Interviewer: The target is a protein annotated as similar to an acyl-CoA-binding protein homolog: MPSEGSAEFQAAAAKIQQLQKMPDTETLKEIYALFKQVTVGDVTPADKPGFTDFQGKAKYAAREKIKGMSAEEAEQKYIAIVDRLVAEIGLKA

The starting design is a 63-residue minibinder: SEESEEEMRAKYKRAVRDAKEELKKNGATDEEIRLILELYFQSTGDSRNIDLMLEAVEEVLSE

The two are predicted to dock like this:
């Protein structure tokens, strides 16, 4: 069952599309995986992509790296990364 | 007042086109561009518009 996460997590998530520029790809993979860990939980074998699914392979790999991480830890890491991005990049006016 | 679905789709397509052009300038392949945009839209809490955002990615990258 999907989770919305804490209010603090939700506030951080709302800022991603308000950043003045897009974060780099590796950072995007990291925050994607953390977001899914909070909202869905561990990646499962049912999530495994097909051979030709380039996007799915990258997404699955990112989530697998943090398999087993608690939702609480995932929220804290997500928030910390977003706070860093806001400080480094800035928000749109 | 609320934006219509058509207005939101146009806004997302504009944003996607701008991002695509920047990423192509930096040497990203079509597959990488699609991945980056999907990651960007799927790492936020705005689930109500995710389908429109992903549709915009597909439409722009199919042009």
């Amino acid at each position: 069952m999907p989770s919305e996460g804490s209010a603090e997590f939700q506030a951080a998530a709302a800022k991603i599309q308000q950043l003045q520029k897009m974060p780099d790809t590796e950072t995007l993979k990291e925050i994607y995986a953390l977001f899914k860990q909070v909202t869905v939980g561990d990646v499962t074998p049912a999530d495994k992509p097909g051979f030709t699914d380039f996007q799915g392979k990258a997404k699955y790999a990112a989530r697998e790296k943090i398999k087993g991480m608690s939702a609480e830890e995932a929220e804290q890491k997500y928030i910390a990364i977003v706070d860093r991005l806001v400080a480094e990049i800035g928000l749109k006016a | 007042s609320e934006e219509s679905e058509e207005e939101m789709r146009a806004k997302y397509k504009r944003a996607v086109r701008d991002a695509k052009e920047e990423l192509k300038k930096n040497g990203a392949t079509d597959e990488e561009i699609r991945l980056i945009l999907e990651l960007y839209f799927q790492s936020t809490g705005d689930s109500r518009n995710i389908d429109l955002m992903l549709e915009a990615v597909e439409e722009v990258l199919s042009e």

Where do they meet?

Designer: The binder's second helix and the following loop lie across a mostly helical site, where the target offers hydrophobic Ile16, Met22, Leu28 and Tyr32 alongside polar Gln17 and Lys59. Every structure and outcome here is a computed prediction, not a measurement.

Interviewer: Is the Leu39Lys, Phe41His variant better, worse or tied?

Designer: Far worse, by prediction. Binder Leu39 sits against target Leu28, Lys29 and Tyr32, while Phe41 only grazes the site. The variant finds no reliable placement, perhaps because lysine puts a charge into that hydrophobic contact.

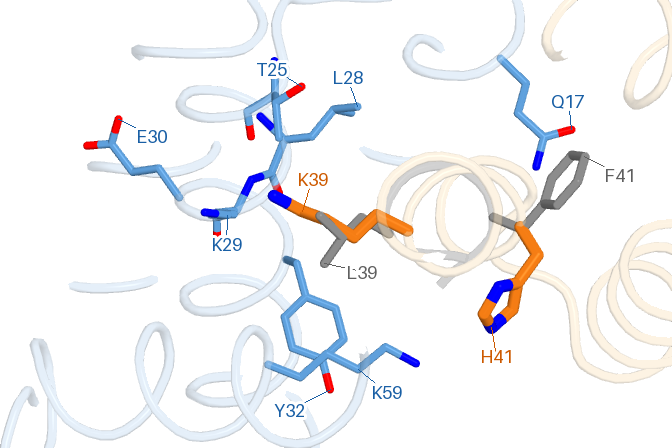
Leu39Lys and Phe41His overlaid on the earlier pose, with old side chains gray, new ones orange, and target residues, including Leu28 and Tyr32, blue. Only one of the repeated predictions is pictured each time, with dashes for its possible hydrogen bonds; a bond that most other predictions lack is treated as absent in the text.

Interviewer: Would Leu39Asn, Gln42Trp and Thr44Trp disrupt binding?

Designer: Yes, predicted binding suffers badly. The original residues supply hydrophobic packing and hydrogen bonds to target Lys59 and Ala13. No dependable pose emerges, and either the polar asparagine or the bulky tryptophans could be responsible.

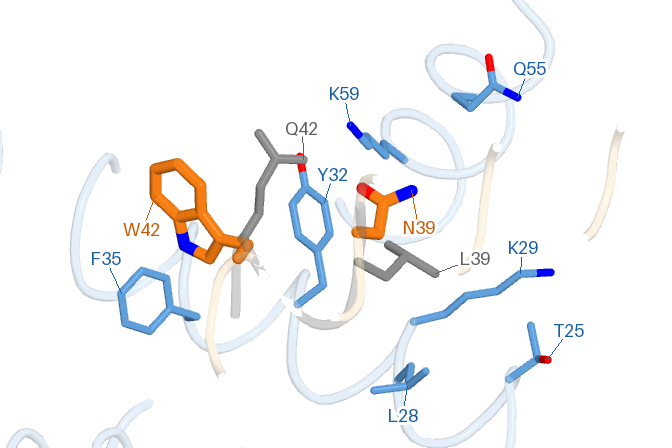
Leu39Asn and Gln42Trp overlaid on the earlier pose, near target Tyr32 and Lys59.

Interviewer: Do Glu31Asp, Ile33Val and Gln42Glu impair binding?

Designer: No, they improve predicted binding, making this the incumbent, the design that subsequent mutations build on. Binder Glu42 turns a hydrogen bond with target Lys59 into a salt bridge. Asp31 keeps the old contacts and Val33 has no steady ones, so charge pairing is a plausible cause, though not isolated.

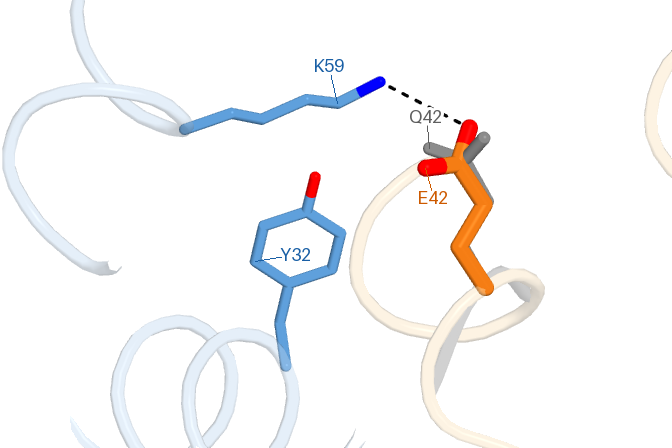
Gln42Glu with target Tyr32 and Lys59.

Interviewer: Would Thr44Ser and Met53Gln hurt the binder's grip?

Designer: No, the modelled grip improves, and both join the incumbent. In the binder's loop, Thr44 only brushes the target, whereas Ser44 settles against Ile16 and hydrogen-bonds to Gln17. On the third helix, Gln53 replaces packing against that same glutamine with a hydrogen bond.

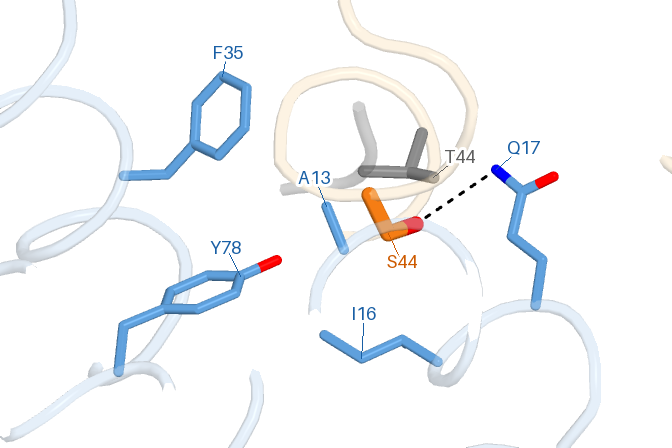
Thr44Ser with target Ile16 and Gln17.

Interviewer: Does the Leu35Ile, Phe41Trp variant gain or lose affinity?

Designer: It loses much of its predicted affinity. Binder residue 35 gives up target Phe54 for Lys59, while residue 41 stays on target Gln17. Isoleucine branches nearer the backbone and may fit poorly, but tryptophan could share the blame.

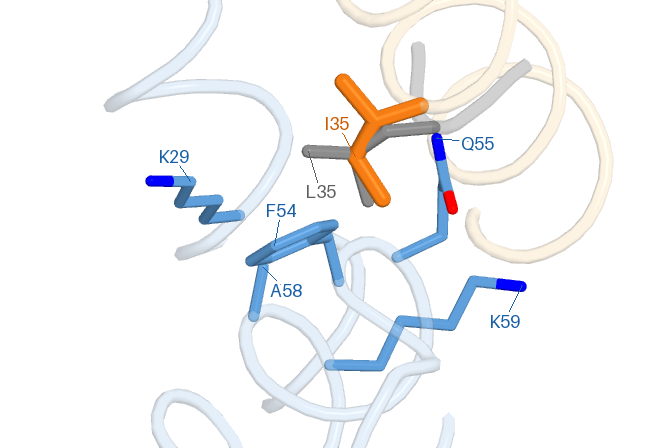
Leu35Ile with target Phe54, Gln55 and Lys59.

Interviewer: Are Arg34Asn, Leu39Met and Phe41Trp bad news for binding?

Designer: Yes, the prediction is worse. Asn34 still meets target Gln55 and Met39 adds target Lys59, but Trp41 only skims the surface and binder Ile36 leaves target Thr25. These mixed changes offer no clear cause.

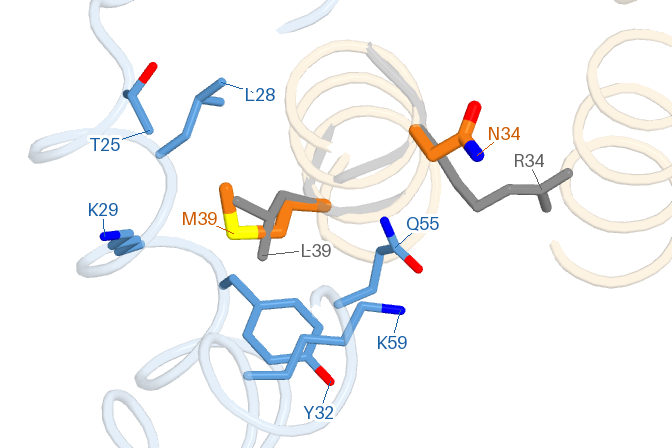
Leu39Met and Arg34Asn with target Tyr32, Gln55 and Lys59.

Interviewer: Tag Ile36Val with Ser43Leu: better, worse or tie.

Designer: Far worse, as modelled. Val36 adds target Met22, and Leu43 reaches target Ile16 and Ile31. However, the loop loses its backbone hydrogen bond to target Tyr78, and binder Ser44 loses a bond to Gln17. The extra bulk probably displaces the loop.

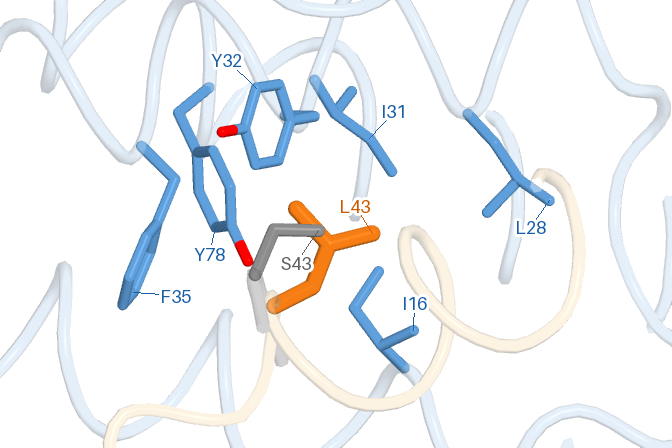
Ser43Leu with target Ile16, Ile31 and Tyr78.

Interviewer: Would Asn26Ala, Tyr40Phe, Phe41Ile and Ser43Gly disrupt binding?

Designer: No, predicted binding is about level, so the incumbent stays. Phe40 keeps tyrosine's contacts with target Ile16, Gln17, Met22 and Leu28, suggesting the hydroxyl is dispensable. Gly43 retains the backbone bond to target Tyr78, while Ala26 and Ile41 make little or no contact.

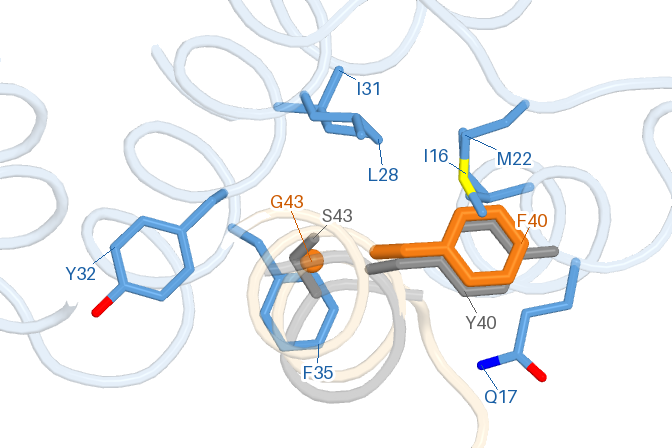
Tyr40Phe and Ser43Gly with target Ile16, Met22 and Tyr32.

Interviewer: Do Asp31Val, Arg34Asp and Tyr40Ser impair binding?

Designer: Yes, severely, in the prediction. Binder residues 31 and 34 normally meet target Gln55, and Tyr40 covers a largely hydrophobic patch. Losing that ring is a likely cause, but there is no trustworthy pose to inspect.

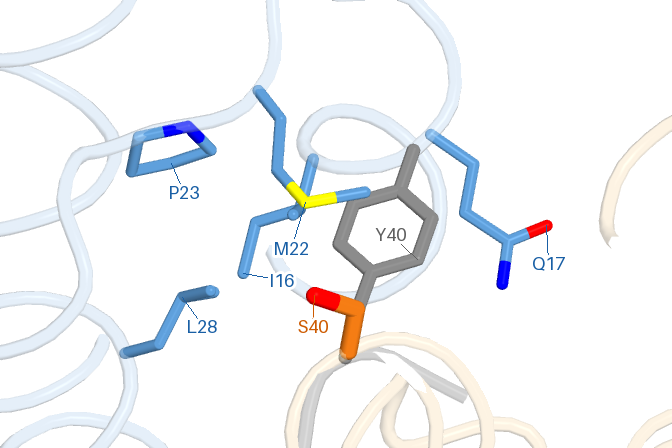
Tyr40Ser overlaid on the earlier pose, near target Ile16, Met22 and Leu28.

Interviewer: Would Glu42Ile and Ser43Leu hurt the grip?

Designer: Yes, it is expected to weaken greatly. Binder Glu42 pairs with both Lys36 and Lys59 of the target, and isoleucine forfeits both bridges. Leu43 again comes with lost loop hydrogen bonds, which added packing apparently cannot replace.

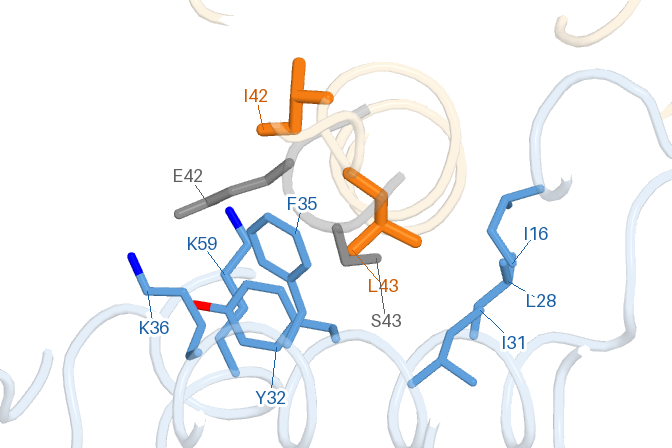
Ser43Leu and Glu42Ile with target Tyr32, Lys36 and Lys59.

Interviewer: Tell me whether Tyr40Asp with Ser44Asn gains or loses affinity.

Designer: Computed affinity falls steeply. Of the ring's target partners, Asp40 keeps only Met22, and a short, charged side chain probably suits that patch poorly. Asn44 still hydrogen-bonds to target Gln17, but its backbone bond disappears, as does the bond from binder Gln53.

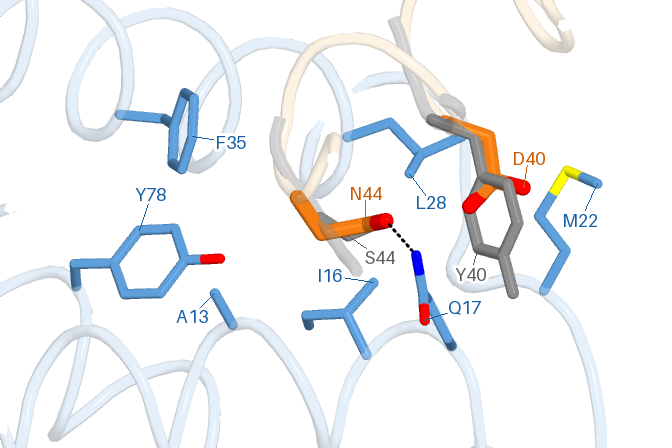
Ser44Asn and Tyr40Asp with target Ile16, Gln17 and Met22.

Interviewer: Are Leu39Phe, Tyr40His, Phe41Leu and Ser43Ile bad news?

Designer: Yes, very bad for predicted binding. Phe39 and His40 both lose target Leu28, and His40 and Leu41 leave target Gln17. Ile43 keeps the backbone bond to target Tyr78, so that bond alone seems insufficient.

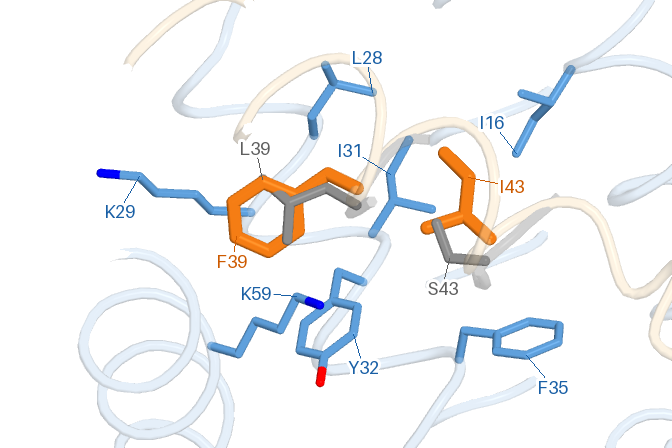
Ser43Ile and Leu39Phe with target Leu28, Ile31 and Tyr32.

Interviewer: Better, worse or tie for Arg34Ile, Tyr40Leu and Ser43Gln?

Designer: Far worse in the prediction. Ile34 stays on target Gln55, but Leu40 misses target Leu28. Although Gln43 hydrogen-bonds to target Tyr78, neighbouring binder Ser44 loses packing and a hydrogen bond, again suggesting a crowded loop.

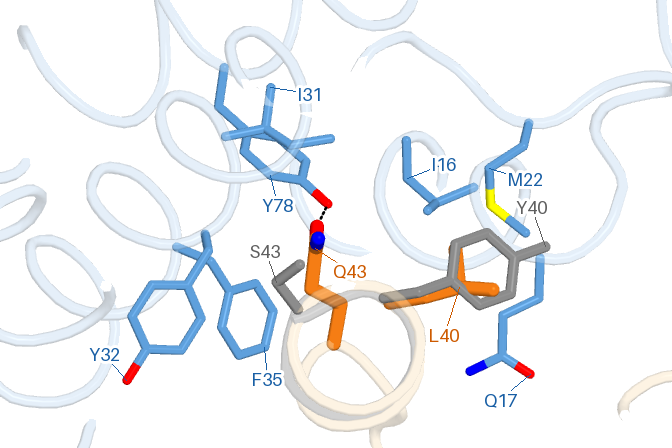
Ser43Gln and Tyr40Leu with target Ile16, Gln17 and Tyr78.

Interviewer: Would Asp31Lys, Glu32Phe, Leu39Phe and Tyr40His disrupt binding?

Designer: Yes, modelled binding drops sharply. Lys31 keeps the old contacts, Phe32 finds target Thr25, and Phe39 spreads to target Ala58 and Lys59, while His40 loses target Ile16. Phe39 may be too large or His40 too polar, but the contacts don't settle it.

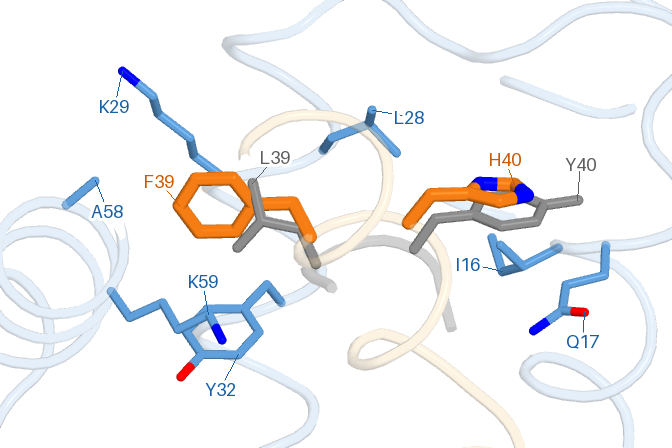
Leu39Phe and Tyr40His with target Ile16, Leu28 and Tyr32.

Interviewer: Do Asp31Leu, Glu42Lys and Gly45Glu impair binding?

Designer: Yes, predicted binding is much weaker. Leu31 preserves the earlier contacts, but Lys42 replaces the salt bridges with a positive charge beside target Lys59, presumably repelling it. In the loop, Glu45 loses glycine's backbone hydrogen bond with target Ala13.

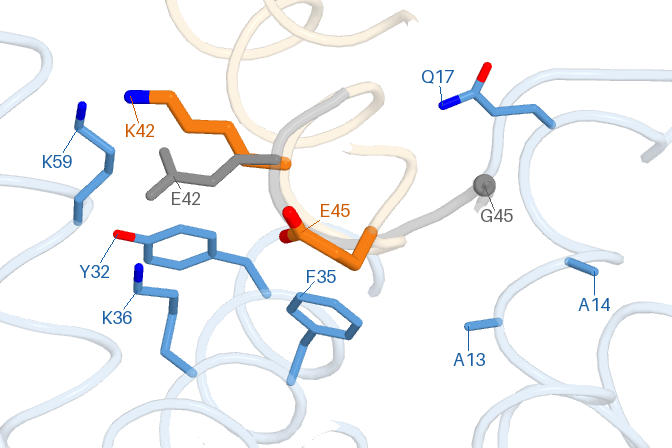
Glu42Lys and Gly45Glu with target Ala13, Lys36 and Lys59.

Interviewer: Would Ala15Lys, Asp18Glu, Ala19Leu and Asn49Arg hurt the grip?

Designer: No, the predicted grip improves, and this becomes the incumbent. On the first helix, Leu19 rests against target Met22, which alanine hardly reaches, and binder Ile36 joins it. That packing may outweigh placing Lys15 near target Lys92, though no mutation is isolated. Glu18 and Arg49 make no lasting target contact.

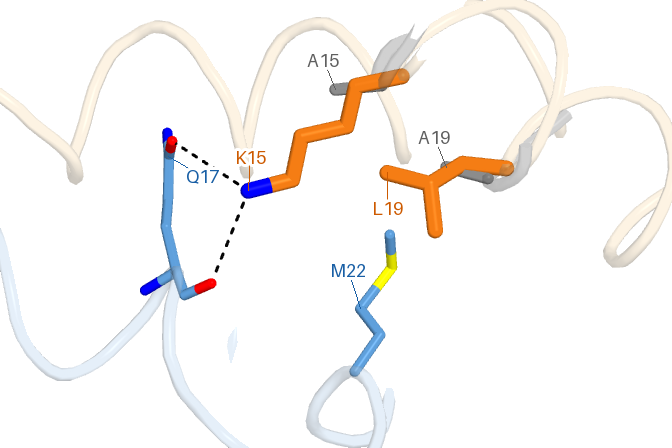
Ala15Lys and Ala19Leu with target Gln17 and Met22.

Interviewer: Which design is best overall?

Designer: This incumbent, which has a confidently modelled interface and is predicted to be far better than the start. It carries Ala15Lys, Asp18Glu, Ala19Leu, Glu31Asp, Ile33Val, Gln42Glu, Thr44Ser, Asn49Arg and Met53Gln: SEESEEEMRAKYKRKVRELKEELKKNGATDDEVRLILELYFESSGDSRRIDLQLEAVEEVLSE

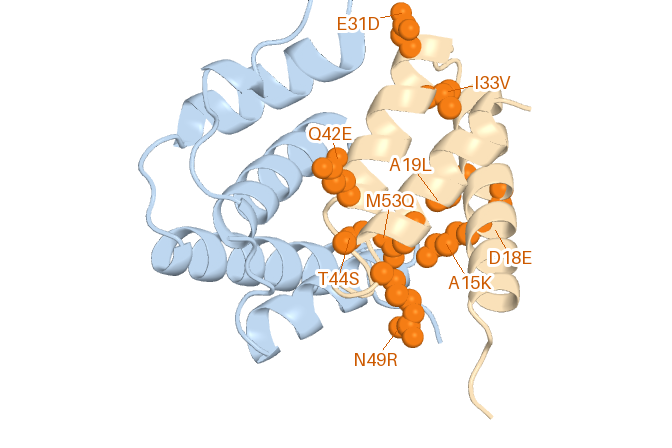
The final complex, with the target pale blue, the binder pale orange and mutated side chains as orange spheres.

Interviewer: What does this target want from a binder?

Designer: The predictions favor a hydrophobic face on the binder's second helix, with leucines at 35 and 39 and tyrosine or phenylalanine at 40, perhaps helped by Leu19 against target Met22. Beside it, they favor glutamate at 42 for target Lys36 and Lys59. Small residues at 43 to 45 appear to let the loop hydrogen-bond to target Tyr78, Gln17 and Ala13, with binder Gln53 also engaging Gln17.

The mutations come in groups, so each rule is an inference, but the predictions argue against polar or larger residues at 39, small or more polar ones at 40, positive charge at 42, and bulk at 43, even when it adds contacts.